Side-chain replacements in a minibinder for a YokE-like PH domain

The binder covers a surface of a bacterial YokE-like PH domain-containing protein where a loop runs beside a helix, forming a hydrophobic patch with charged edges.

Target: MGNEVLEFAAAIGARDLKSCLEGTRLEGLFKGRNYFLLDKSTYLIVKTSPGAGEARWGLGKDFVGVFDLLTQKAGTYFFVALASKHSGWVLSRRELADMIADGSLSFSEDHLEYRLTRHDLDDSSRFESIAEFLQKITPALETAPAPLPPPGSA

Starting binder: MKIEDMTYDEKADFVLDILDEYKGNPDEVNPKTESAFSFIRRKLKKAGVDEYEDFLRAIIRLFQ

Predicted complex (target, then binder):
Amino acid sequence: MGNEVLEFAAAIGARDLKSCLEGTRLEGLFKGRNYFLLDKSTYLIVKTSPGAGEARWGLGKDFVGVFDLLTQKAGTYFFVALASKHSGWVLSRRELADMIADGSLSFSEDHLEYRLTRHDLDDSSRFESIAEFLQKITPALETAPAPLPPPGSA
Amino acid sequence: MKIEDMTYDEKADFVLDILDEYKGNPDEVNPKTESAFSFIRRKLKKAGVDEYEDFLRAIIRLFQ
């Protein structure tokens, strides 16, 4: 049960940010294994729904802010609401920003997080396979600003 | 030192000290319910920083 996120990430070749930061000055910033680097400047937030009740996916306000800053000058990020290890819904940075700005997402003050439900997830965001996932993110990747070099590579 | 006068390197060091505190499992933190970013934000607020975006920018430079 707890491996769906990691199996999805492995299937698309994404690297876990918690692991990327181990041994660096930034170790500990990401405790959960829900945040990934797909390539140099493409990030993913990947969540599953709890096993009981209606499907819900949590998106912390602080993490939206962090990934907005990480991609401010180059790159982008996506939010992935998994239904299974190979299926779910994917929202672009722009789609998330629009949803937050129009106030359509439920927000938990106690947990400082947006809570998405099936009503928030349009069929146009649906993917049923890894290939379809990759196909759906391609337009947003083609319009993203050019990535900045990593600080250590310049 | 006044917060408004800090360089990005000084802001990064300030945040890294807070991150070290978080990792030390202080009594004021429930690590199951409070992220490092949440802890950083409220510690910065106690220090008089209402908008922590510049401090986040400072440590995000270290990502890259």

The target's loop spans Arg25 to Lys31 and offers Leu26, Leu29 and Phe30, while its helix presents Asp62, Phe63, Val66, Leu69 and Leu70. The 64-residue binder meets this surface with three helices. Every structure and binding effect described here comes from computation, not experiment. Each mutant is made from, and compared with, the template: the best design up to that point.

1. The replacements p.Lys23Ser, p.Ile40Glu and p.Gln64Lys together rank far worse, and no reliable complex is modelled. In the template, Lys23 of helix 1 hydrogen-bonds to the backbone of target Glu27, while Ile40 and Gln64 graze target Leu29 and Leu70, respectively. Serine may be too short to reach the loop, and glutamate brings charge near a hydrophobic patch; either could contribute.

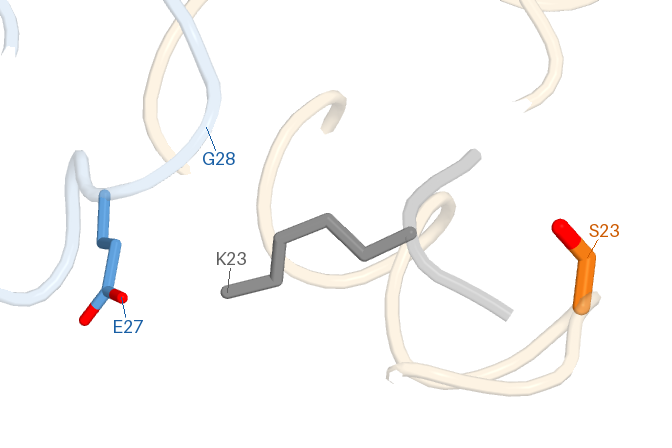
p.Lys23Ser overlaid on the template's pose near target Glu27 and Gly28, with the old side chain gray, the new one orange and target residues blue. The close-ups each come from a single predicted structure, whose polar contacts are dashed; the description keeps to bonds found in a majority of the models.

2. With p.Glu53Leu and p.Leu56Phe, predicted affinity is essentially unchanged. Both helix 3 positions lose most of their packing against target Leu69, while the binder's Gln64 gains a hydrogen bond to the backbone of target Leu70. Added hydrophobicity brings no closer fit here, and the template stays.

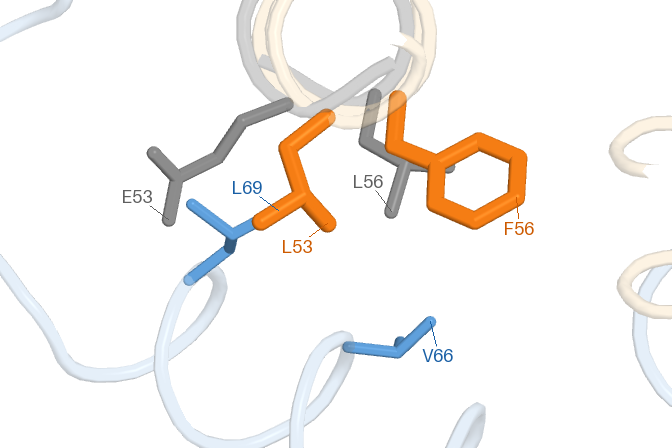
p.Leu56Phe and p.Glu53Leu with target Val66 and Leu69.

3. Combining p.Leu19Tyr, p.Tyr22Val and p.Arg41His is computed to be strongly unfavorable, leaving the binder's placement uncertain. Originally Leu19 rests on target Leu26 and Leu29, Tyr22 lies against target Lys31, and Arg41 of helix 2 forms a salt bridge with target Asp62. Valine has less reach than tyrosine and histidine is mostly uncharged, but the three effects cannot be separated.

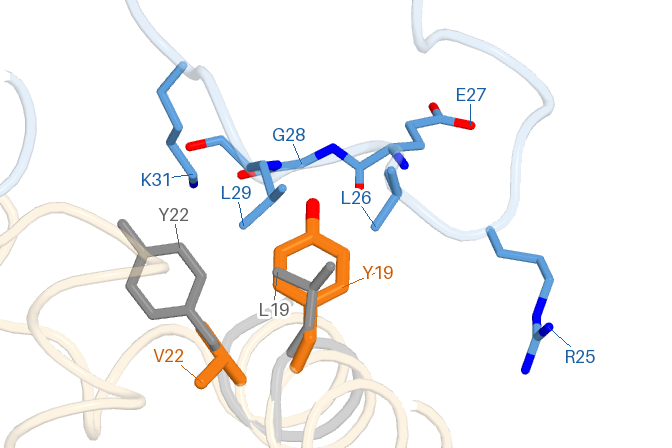
p.Leu19Tyr and p.Tyr22Val overlaid on the template's pose along the target loop from Arg25 to Lys31.

4. The mutant carrying p.Leu19Phe and p.Tyr22Trp scores below the template. Phe19 spreads along the target loop from Arg25 to Leu29, but Trp22 fails to keep tyrosine's contact with target Lys31. The binder's Lys23 shifts its backbone hydrogen bond from target Glu27 to Arg25, and its Asp13 loses a salt bridge with Arg25. The larger rings appear to disturb the fit to the loop, even though one touches more of it.

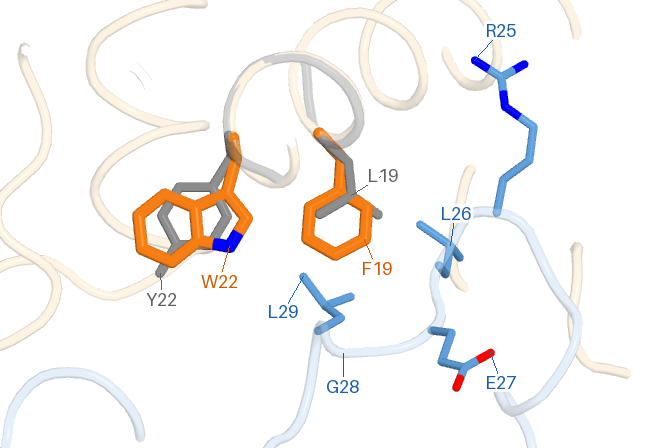
p.Leu19Phe and p.Tyr22Trp by target Arg25 to Leu29, with the old binder laid onto the new pose.

5. Predicted affinity decreases sharply with p.Tyr52Val and p.Leu62Met, and the model finds no dependable binding position. In the template's helix 3, Tyr52 only brushes target Asp62, and Leu62 sits against target Leu26. These modest contacts do not explain so large a loss, although shrinking Tyr52 could affect the binder's own packing.

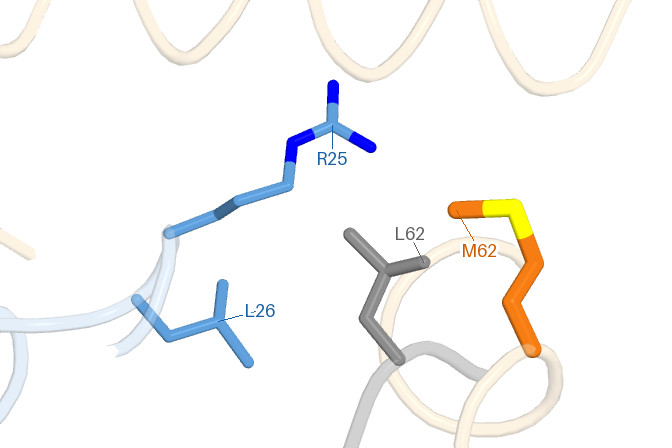
p.Leu62Met overlaid on the template's pose near target Arg25 and Leu26.

6. The pair p.Leu56Tyr and p.Leu62Phe ranks level with the template and is not kept. Tyr56 retains leucine's contact with target Leu69 and extends to Val66, while Phe62 still meets target Leu26. The binder's Lys23 gains a hydrogen bond to the backbone of target Arg25, as the salt bridge from Asp13 disappears. Both positions seem to have room for a ring, with no net benefit.

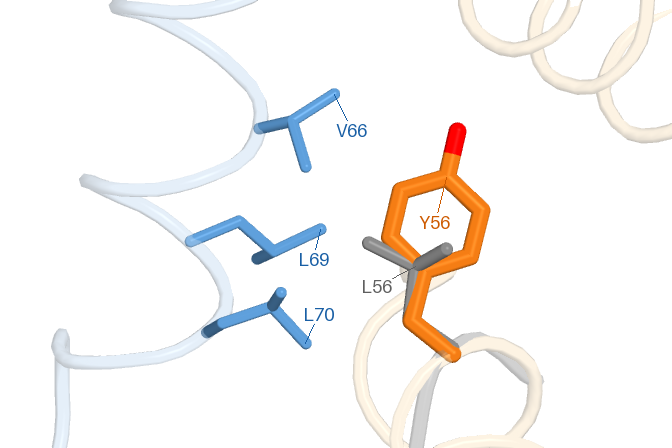
p.Leu56Tyr with target Val66, Leu69 and Leu70, the old binder laid onto the new pose.

7. Introducing p.Tyr22Asp, p.Phe37Thr and p.Gln64Met gives a mutant that scores far below the template and has no trustworthy modelled complex. Phe37, in helix 2, normally lies among target Leu29, Phe30, Asp62, Phe63 and Val66, joining loop to helix. Small, polar threonine is unlikely to fill that space. Removing the Tyr22 ring from target Lys31, or changing the lightly engaged Gln64, may add to the cost.

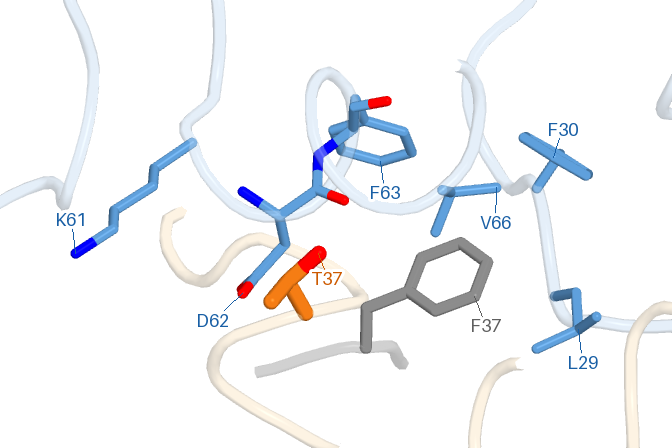
p.Phe37Thr overlaid on the template's pose among target Leu29, Phe30, Asp62, Phe63 and Val66.

8. With p.Asp20Glu and p.Phe63Met, predicted affinity increases. Position 20 has no lasting target contact in either form. In helix 3, Met63 keeps phenylalanine's contacts with target Leu26, Phe30 and Leu70 but gives up Leu21 and Leu29. The binder's Lys23 now also lies against target Glu27, and Gln64 hydrogen-bonds to the backbone of target Leu70. Flexible methionine may let the binder settle more closely, though its effect is not isolated. This mutant becomes the template.

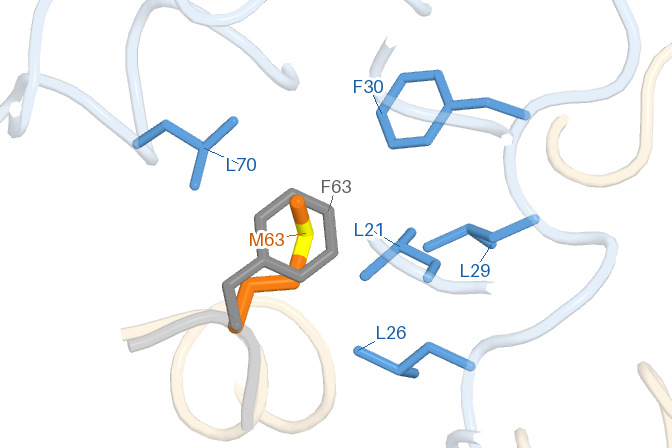
p.Phe63Met with target Leu21, Leu26, Leu29, Phe30 and Leu70.

9. The set p.Phe37Tyr, p.Arg41Lys and p.Arg57Lys ranks far worse, with no well-defined placement on the target. Each replacement looks conservative. However, tyrosine brings a hydroxyl to the largely nonpolar site of Phe37, and lysine lacks the broad guanidinium group with which Arg41 pairs with target Asp62. Arg57's packing against target Leu69 may also suffer.

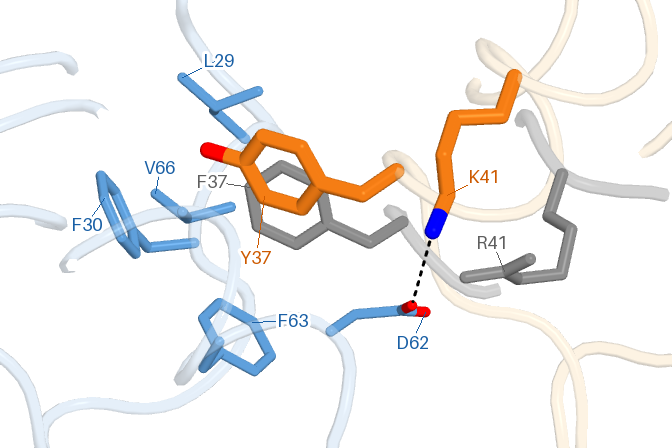
p.Phe37Tyr and p.Arg41Lys with target Leu29, Phe30, Asp62, Phe63 and Val66.

10. Together, p.Lys23Glu and p.Leu62Ile are computed to be unfavorable. Glu23 leaves target Glu27 and hydrogen-bonds to the backbone of Gly28, while Ile62 only skims target Leu21 and Leu26. The binder shifts: its Met63 reaches target Cys20 and Leu21, but Phe37 and Arg41 lose target Asp62, and Ile60 loses target Leu69. Repulsion between the glutamates, or a poorer fit of β-branched isoleucine, could drive the movement.

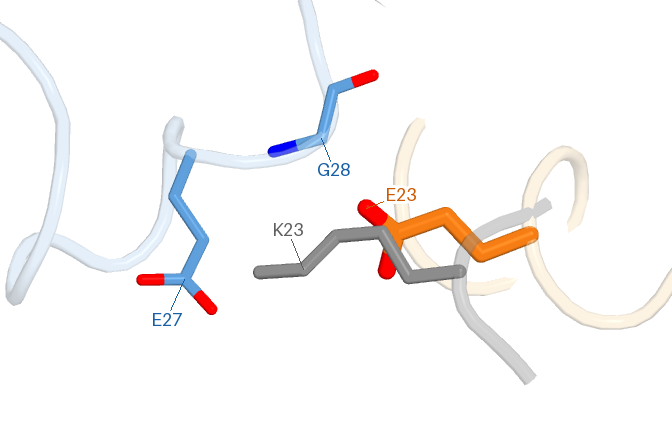
p.Lys23Glu with target Glu27 and Gly28.

11. A mutant with p.Leu19Phe, p.Lys32Pro and p.Leu44Ala shows a large decrease in predicted affinity. Phe19 adds target Glu27 and Gly28 to leucine's contacts, yet the binder's Lys23, Ser35 and Gln64 lose interactions with target Glu27, Phe63 and Leu70, respectively. Positions 32 and 44 make no sustained target contact before or after, so any effect of theirs probably acts through the binder's loop shape or helix packing.

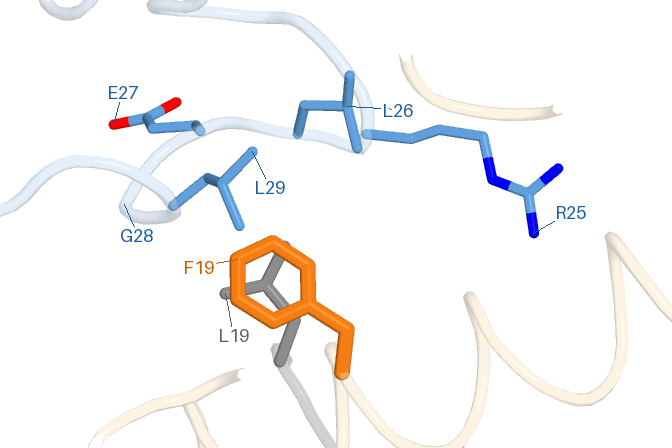
p.Leu19Phe along target Arg25 to Leu29.

12. The replacements p.Tyr22Glu, p.Lys23Val and p.Glu53Asp score far below the template, and the complex cannot be modelled with confidence. They remove the ring beside target Lys31, take away the lysine that bonds to target Glu27, and shorten the side chain near target Leu69. As in mutant 7, an acid at position 22 does not rescue the design, despite the nearby positive charge.

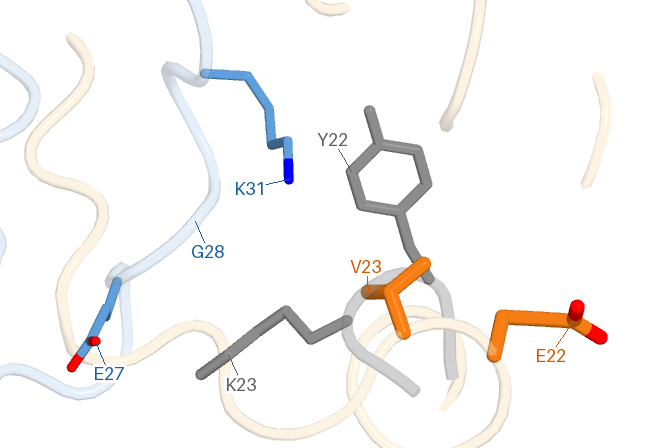
p.Lys23Val and p.Tyr22Glu overlaid on the template's pose near target Glu27, Gly28 and Lys31.

13. Making p.Asp13Tyr, p.Phe37Tyr and p.Ile60Tyr is computed to be highly unfavorable. Tyr13 cannot form aspartate's salt bridge with target Arg25. Tyr37 keeps target Asp62 and Val66 but loses Leu29, Phe30 and Phe63, suggesting that the hydroxyl keeps the ring from seating. Tyr60 trades target Leu69 for Leu29 and Val66 while retaining Leu70. The binder's Arg61 also approaches the like-charged target Lys73.

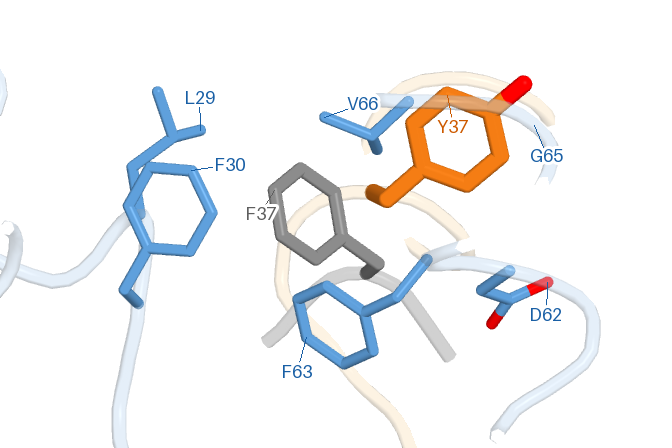
p.Phe37Tyr with target Leu29, Phe30, Asp62, Phe63 and Val66.

14. With p.Leu19Trp, p.Tyr22Asp and p.Arg41Lys, the design ranks much worse. None of the new side chains holds a stable contact, so their predecessors' packing on target Leu26, Leu29 and Lys31 is gone, as is the salt bridge to target Asp62. A new bridge from binder Asp17 to target Arg25 does not compensate. Tryptophan may be too bulky here, and lysine's charge alone does not reproduce arginine's pairing.

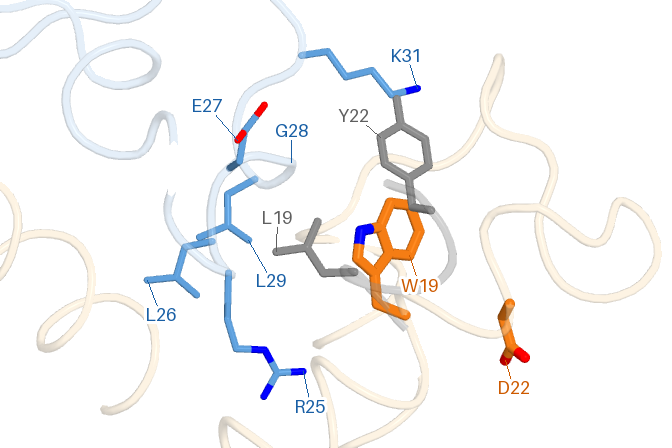
p.Leu19Trp and p.Tyr22Asp along the target loop from Arg25 to Lys31.

15. The mutant with p.Ala36Pro, p.Ile59Leu and p.Ile60Leu scores above the template. Each position keeps its contacts and extends them: Pro36 adds target Lys31 to Leu29, Leu59 adds target Leu26 to Leu29, and Leu60 adds target Val66 to Leu69 and Leu70. Leucine branches farther from the backbone than isoleucine and suits helices better, while proline may steady the start of helix 2. The credit cannot be divided, and all three replacements enter the template.

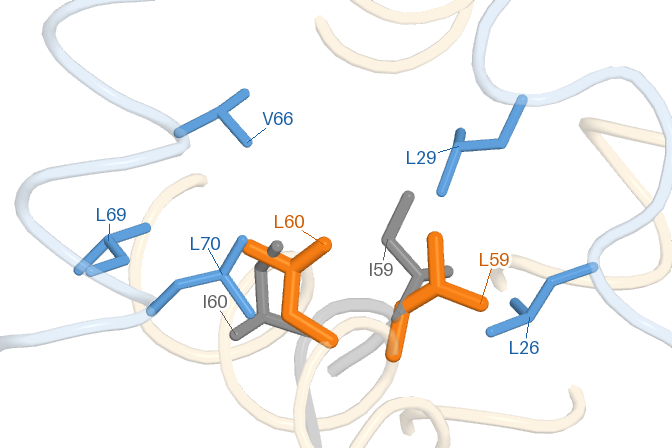
p.Ile60Leu and p.Ile59Leu with target Leu26, Leu29, Val66, Leu69 and Leu70.

16. Predicted affinity decreases with p.Asp13Glu and p.Glu53Pro. Glu13 preserves the salt bridge to target Arg25, and position 53 remains only lightly in touch with target Leu69. At the far end of helix 3, Met63 loses target Leu17. The contacts explain little, although proline, which lacks a backbone NH, could distort that helix.

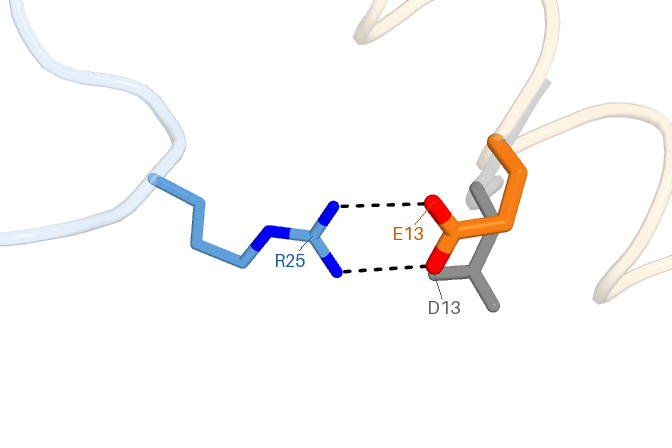
p.Asp13Glu with target Arg25.

The best design overall is mutant 15, which ranks far better than the start and has a confidently predicted interface. It carries p.Asp20Glu, p.Ala36Pro, p.Ile59Leu, p.Ile60Leu and p.Phe63Met.

Final binder: MKIEDMTYDEKADFVLDILEEYKGNPDEVNPKTESPFSFIRRKLKKAGVDEYEDFLRALLRLMQ

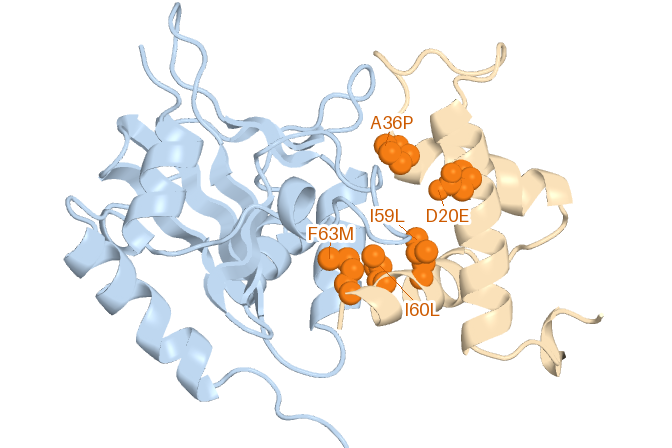
The whole final complex, with the target pale blue, the binder pale orange and side chains that differ from the start as orange spheres.

For this target, the predictions favor a closely fitted hydrophobic center, although replacements made in groups leave each single preference an inference. Binder position 37 suits phenylalanine, which spans the target's loop and helix. Leucines at 19 and 59 cover target Leu26 and Leu29, and a leucine at 60 covers target Val66, Leu69 and Leu70. Flexible methionine at 63 fits among target Leu17, Leu26, Phe30 and Leu70, and compact proline at 36 meets target Leu29 and Lys31.

Around this center, the predictions favor binder Tyr22 packing against and hydrogen-bonding to target Lys31, Lys23 bonding to the backbone of target Glu27, and Arg41 pairing with target Asp62. The salt bridge from Asp13 to target Arg25 seems less critical, since mutant 6 loses it at no net cost, and positions 56 and 62 tolerate aromatic rings without gain. The choices to avoid, judging by the lower-ranked mutants, are aromatic bulk at 19, hydroxyl-bearing side chains at 37, and substitutes for Tyr22, Lys23 or Arg41, even chemically similar ones.